Binder replacements against a CO dehydrogenase flavoprotein C-terminal domain-containing protein

The target was a CO dehydrogenase flavoprotein C-terminal domain-containing protein from a Pelagibacterales bacterium.

Target sequence: MFETSLKSGEIIEAIEFEIPQKSNYQKLPNPASRYAVVGVYVAKYKRGVNVAVTGAKSCVYNAKDLAGALSKNFSSSAINNVKITSSGMNSDIHASANYRANMVKTFAQKAVDAC

Starting binder sequence: GIRILSASLGRQMDGDEPEYIVLLIVVSDIESEEEYHREAERLEEQIREILHNSPLGIPKRSITFIILNLNN

Structure prediction before any mutation:
């Protein structure tokens, strides 16, 4: 992991990327937008697992309970019993908050299986 | 200001979708949702330009950004 700070108006001259051991992004696309209704990015590193969720909330967030479970056992079965609350999730014409919560878990499992 | 804590690059080639790159950028020091969206947009624009202008010539449309605020 590297860190840098940017202030308003600063530009990036270069950026370095870490390549995970395994990664996959699964999404329920929104045909009217480049943003997914729900998208889940799973990335496994030597140090642990990130599970980043887009579309389910107003901002991308780290699904920490999913990441923790997958860090212990990197398999879709490891998250079968992880509970995903709909609290704070978007609800609109594309999908309800409850539907989005269900899709976060489903798409996390899909992403793990496709790794 | 925004702080970049980590950056990682994944390559996505699944299914019938066009091949693309997924970039996970972990950031901090964002205080509101409005600031998040503004700063994420700015970061995406800058990184698309860097990668497009690099010797690899990565097409701007081939990049999916996931900008994760560490505090979310």

All structures and binding effects below are computed predictions that still await experimental testing.

1. Replacing binder Glu17 with Arg and Arg48 with His was predicted to leave the stability of the complex essentially unchanged. Neither position, in the second strand and the helix respectively, held a lasting target contact before or after. The starting design remained the baseline.

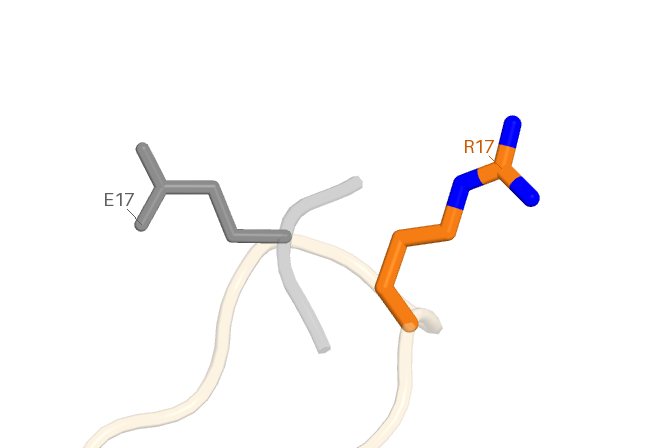
Glu17 to Arg, with the old binder overlaid on the new pose, the old side chain gray and the new orange; target residues, blue in close-ups, are too distant to appear. These views use one predicted model apiece and draw its polar contacts as dashes; a bond that most other predictions lack is treated as absent in the text.

2. The mutant combining Ile4 to Ser, Leu24 to Gln and Asn72 to Glu was predicted to destabilize the complex. In the first strand, position 4 lost its packing and backbone hydrogen bonding with target Thr4. Gln24 hydrogen-bonded to target Asn50 where leucine had packed, and terminal Glu72 lost asparagine's bond to the target Val60 backbone. The binder shifted, possibly because its strand pairing was disturbed.

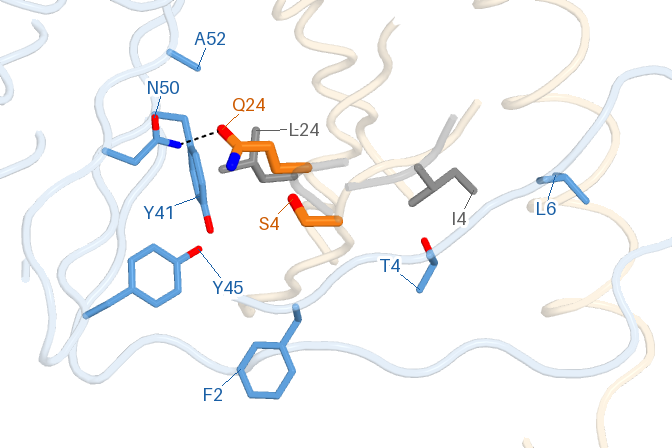
Leu24 to Gln and Ile4 to Ser, with target Phe2, Thr4, Tyr41 and Asn50.

3. Pro18 to Glu together with Leu56 to Glu was predicted to stabilize the complex greatly. Neither site engaged the target in either form, although binder Gln12 gained packing against target Asn24, and binder Ile66 against target Thr54. The benefit may have been indirect, since removing proline restores a backbone hydrogen-bond donor to the second strand, and glutamate suits a loop if it is exposed. The pair entered the baseline.

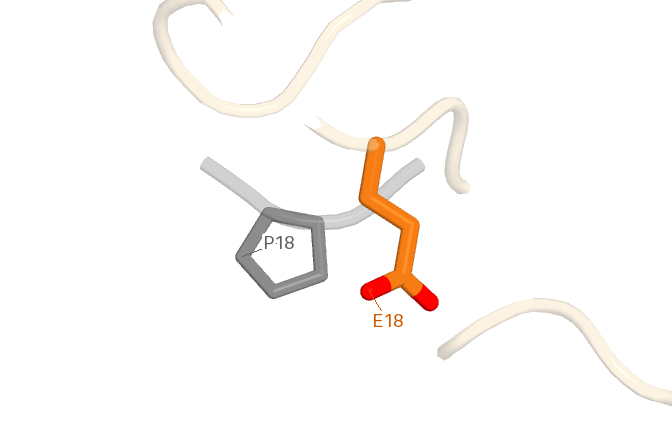
Pro18 to Glu, with no target residue near enough to draw.

4. Val26 to Thr, in the second strand, was predicted to destabilize the complex. A faint contact with target Asn50 disappeared, as did the packing of binder Leu24 on that residue. Threonine resembles valine in shape but carries a hydroxyl, suggesting that the site preferred a nonpolar side chain.

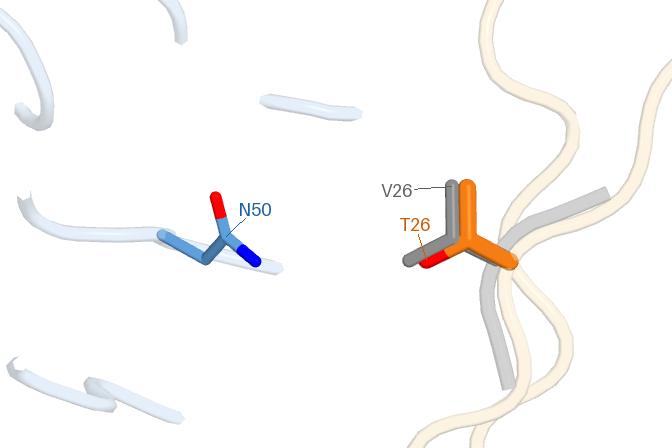
Val26 to Thr beside target Asn50.

5. For Gly10 to Asp with Leu23 to Phe, the prediction was strong destabilization. First-strand Gly10 had only grazed target Ser23 and Tyr41, whereas aspartate hydrogen-bonded to the former and packed on the latter. Binder Phe23 retained leucine's contact with target Phe17, but binder Ile66 lost target Thr54. Either larger side chain may have crowded the interface.

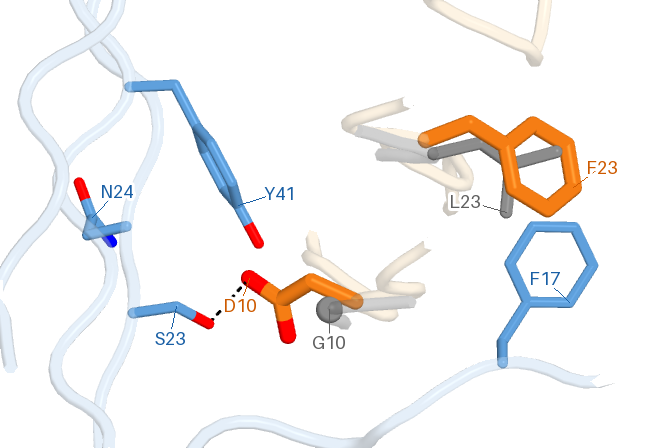
Gly10 to Asp and Leu23 to Phe, with target Phe17, Ser23 and Tyr41.

6. Leu9 to Ile made no appreciable difference to predicted stability and was not retained. This first-strand position lost contact with target Ile19 but kept its packing on target Phe17 and its backbone bond to target Glu18, which apparently sufficed.

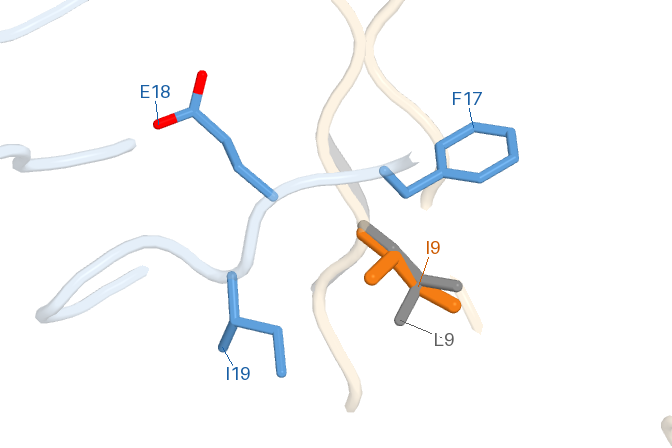
Leu9 to Ile, with target Phe17, Glu18 and Ile19.

7. Glu33 to Tyr plus Ile66 to Tyr was predicted to destabilize the complex severely. Helix residue Glu33 had hydrogen-bonded to target Ser58 and packed on target Cys59. Third-strand Ile66 had rested against target Tyr25, Tyr41, Thr54 and Val60, a largely nonpolar patch where another ring may not fit. The mutant could not be placed reliably, leaving its contacts unknown.

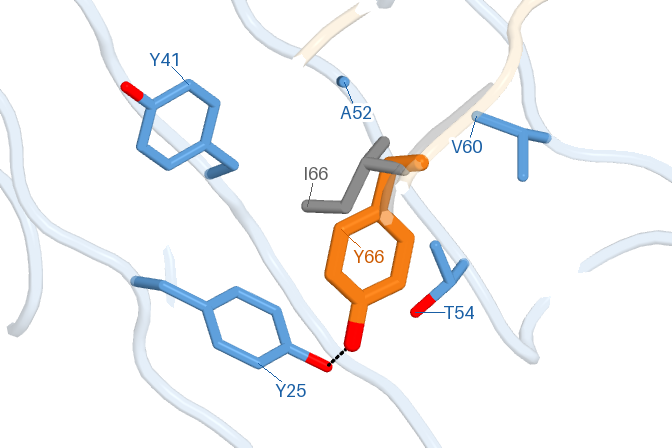
Ile66 to Tyr, with target Tyr25, Tyr41, Thr54 and Val60.

8. Arg42 to Glu, a charge reversal in the helix, was predicted to be neutral, and the baseline stood. Arginine had only brushed target Leu6 and Glu10, and glutamate made no persistent contact, so charge seemed to matter little here.

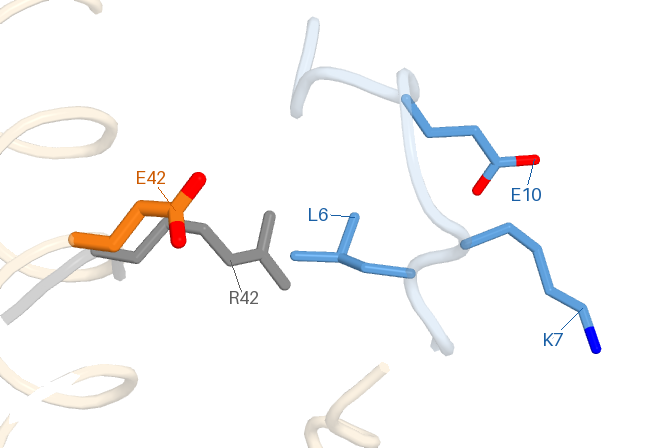
Arg42 to Glu, with target Leu6, Lys7 and Glu10.

9. Combining Leu9 to Tyr with Ile47 to Pro was predicted to destabilize the complex markedly. Binder Tyr9 kept the contacts with target Phe17 and Glu18 but not Ile19. In the helix, position 47 lost its packing on target Ile15, and binder Ile50 lost target Ile12. Proline may have distorted this hydrophobic helix face, although its effect was not isolated.

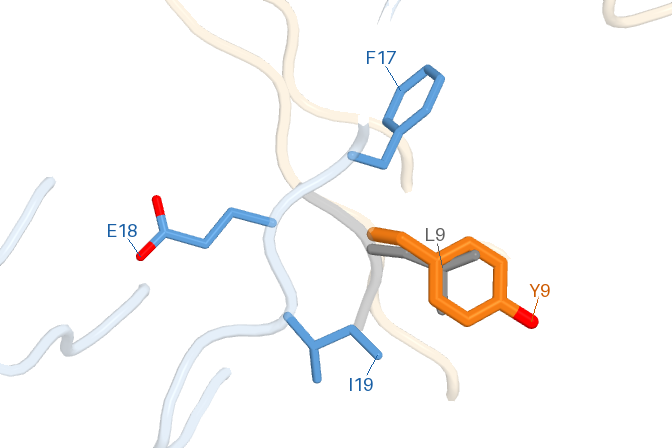
Leu9 to Tyr, with target Phe17, Glu18 and Ile19.

10. Ser6 to Val, Gly10 to Tyr and Tyr20 to Phe together gave a large predicted destabilization. Binder Val6 packed on target Met1 as serine had, and binder position 20 lost a marginal contact with target Tyr25. Binder Tyr10 packed on target Ser23 and bonded to its backbone, but neighboring Leu9 and Gln12 lost target Ile19 and Asn24, respectively. Bulk at position 10 may have displaced the strand.

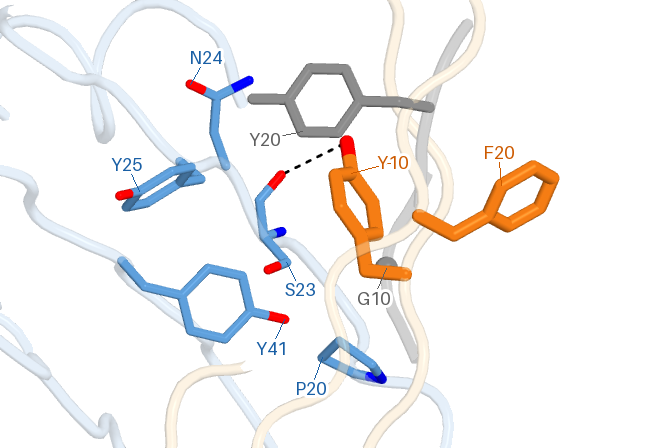
Gly10 to Tyr and Tyr20 to Phe, with target Ser23, Asn24, Tyr25 and Tyr41.

11. Ile4 to His alone was predicted to destabilize the complex strongly. The binder shifted, and histidine lay against target Glu18 instead of pairing with target Thr4. The backbone bond from binder Ile2 to target Leu6 also broke. As with serine, the result suggested that strand-favoring isoleucine helped keep the two chains aligned.

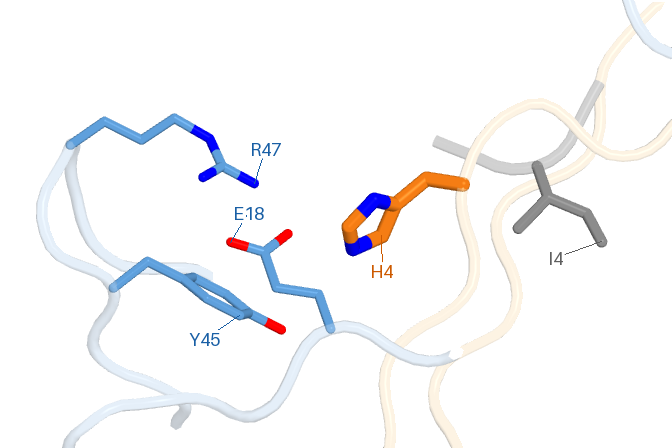
Ile4 to His, with the old binder overlaid on the new pose, near target Glu18, Tyr45 and Arg47.

12. The mutant carrying Val26 to Ile, Glu34 to Arg and Arg61 to Lys was predicted to stabilize the complex. Binder Ile26 touched target Asn50 as lightly as valine had, while helix position 34 and loop position 61 still had no steady target partner. Binder Arg48 approached the like-charged target Arg34, which is normally unfavorable, so the contacts did not explain the gain. All three replacements joined the baseline.

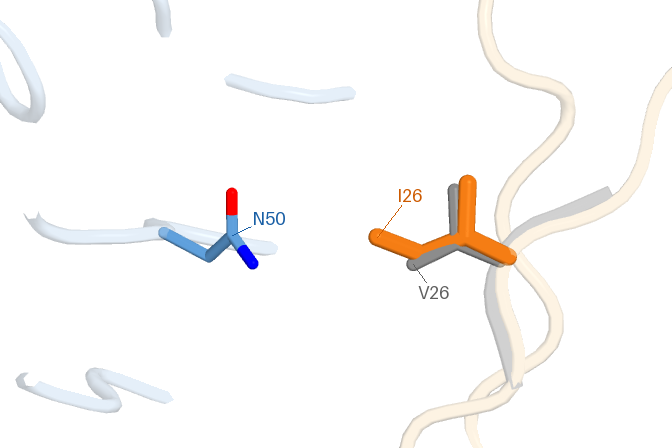
Val26 to Ile beside target Asn50.

13. Severe destabilization was predicted for Arg3 to Lys, Ile50 to Gln and Ile66 to Val, and no dependable binding arrangement emerged. Binder Arg3 had formed a salt bridge with target Glu3, binder Ile50 had packed on target Ile12, and binder Ile66 had covered the patch around target Tyr25. Reduced hydrophobic packing at the latter two sites was a plausible cause.

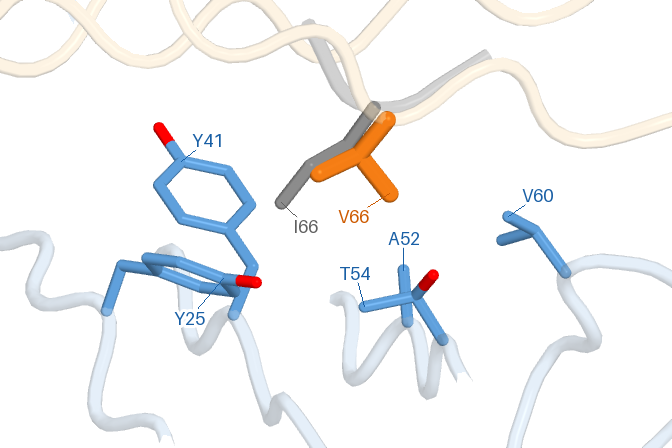
Ile66 to Val, with target Tyr25, Tyr41, Thr54 and Val60.

14. Ala7 to Ile, Arg48 to Glu and Ile66 to Ala were jointly predicted to destabilize the complex greatly, leaving the binder's position uncertain. First-strand Ala7 had packed on target Phe17 and bonded to the target Glu18 backbone, where isoleucine may have been too large. Alanine at position 66 probably left its patch underfilled. Any relief of repulsion between binder position 48 and target Arg34 was apparently insufficient.

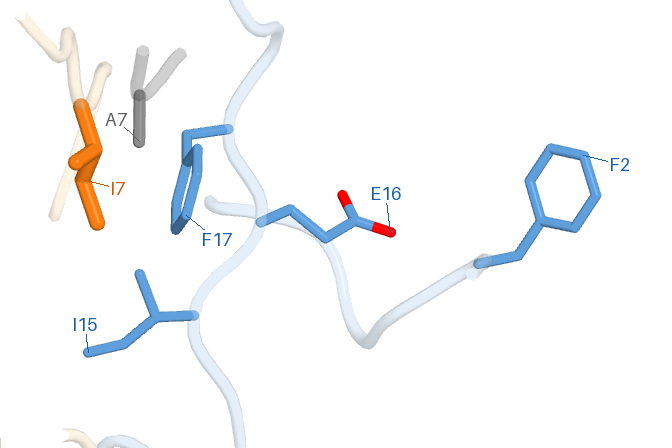
Ala7 to Ile, with target Phe2, Ile15, Glu16 and Phe17.

15. Leu23 to Val, in the second strand, was predicted to stabilize the complex. Leucine had packed on target Phe17, whereas valine met target Tyr41. Binder Ile21 gained target Tyr25 and Tyr41, and binder Ile47 reached target Phe17, although binder Ile2, Ile4 and Ser8 lost some packing. The smaller, strand-favoring residue may have seated the sheet better against these rings. This mutant became the baseline.

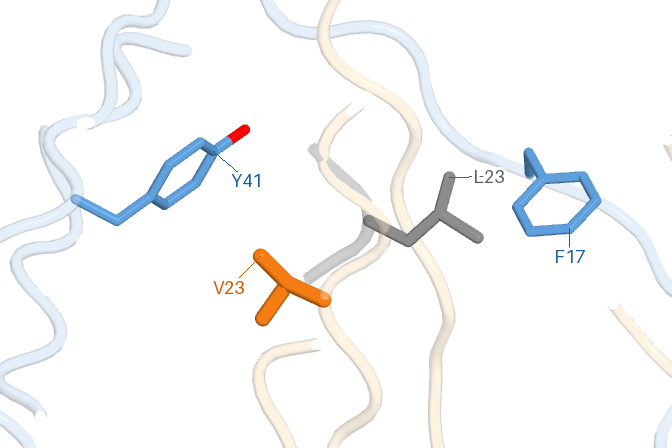
Leu23 to Val, with target Phe17 and Tyr41.

16. Gly10 to Ser was predicted to destabilize the complex. Serine turned glycine's slight contacts with target Ser23 and Tyr41 into hydrogen bonds, but binder Ile21 lost its packing on target Tyr25 and Tyr41. Taken with the aspartate and tyrosine mutants, this suggested that a side chain here cost more than its hydrogen bonds returned.

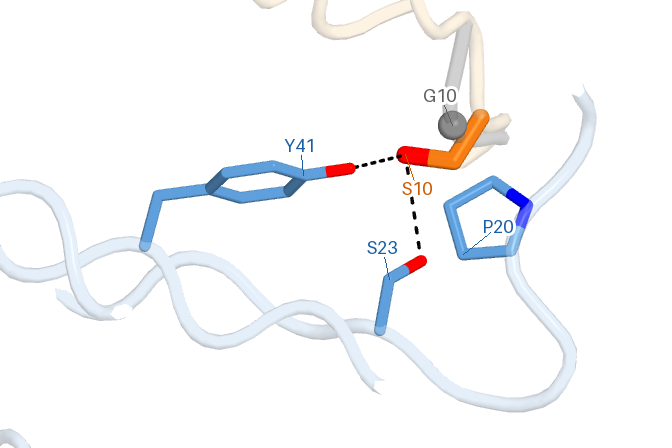
Gly10 to Ser, with target Pro20, Ser23 and Tyr41.

17. Predicted stability was about the same after Arg3 to Thr, which was not kept. Threonine preserved the first strand's packing on target Ser5 and added a hydrogen bond to it, so a positive charge appeared dispensable here.

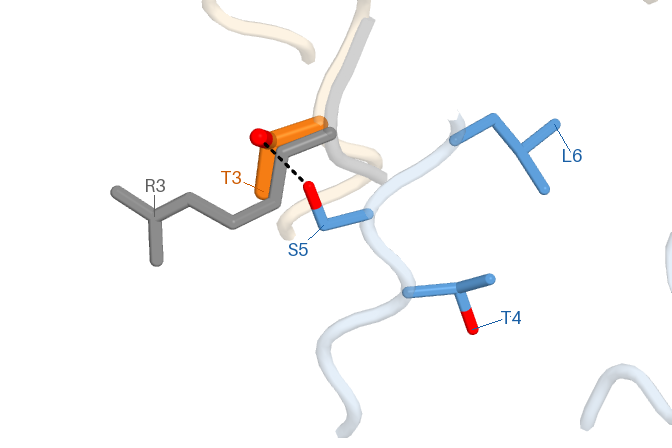
Arg3 to Thr, with target Thr4, Ser5 and Leu6.

The best design was mutant 15, which carried Pro18 to Glu, Leu23 to Val, Val26 to Ile, Glu34 to Arg, Leu56 to Glu and Arg61 to Lys. Its interface was modelled with confidence, and its complex was predicted to be far more stable than the starting one.

Final binder sequence: GIRILSASLGRQMDGDEEEYIVVLIIVSDIESEREYHREAERLEEQIREILHNSPEGIPKKSITFIILNLNN

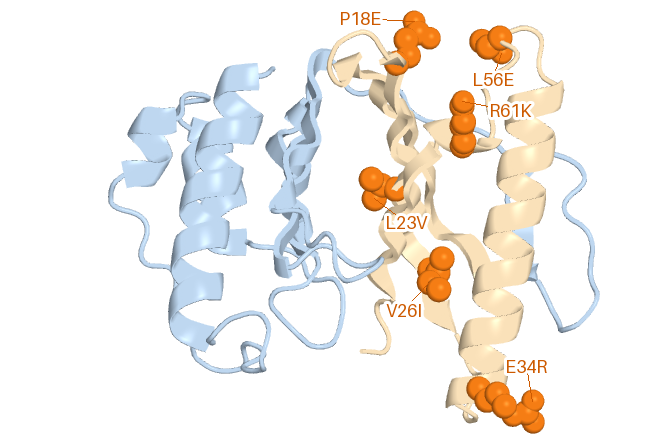
The final complex, with the target pale blue, the binder pale orange and side chains that differ from the start as orange spheres.

Overall, the predictions favored a binder strand whose backbone paired with target Leu6, Thr4 and Glu18. Along it they favored isoleucine at binder position 4, leucine or isoleucine at 9 and glycine at 10, with small Ala7 retained against target Phe17. Aliphatic side chains carried most of the packing. Binder Ile21, Val23, Ile66 and Leu68 covered the target surface around Tyr25, Tyr41 and Val60, while binder Leu43, Ile47, Ile50 and Leu51 covered target Ile12, Ile15 and Phe17. Binder Gln12 and Gln46 added hydrogen bonds to the target backbone.

The predictions disfavored serine or histidine at binder position 4, the side chains tried at 10, and threonine at 26. Helix proline and larger or smaller residues at 66 also appeared unfavorable, though only in combined mutants. Added hydrogen bonds did not ensure a predicted gain, and the largest gain came from glutamates at binder positions 18 and 56, away from direct target contact.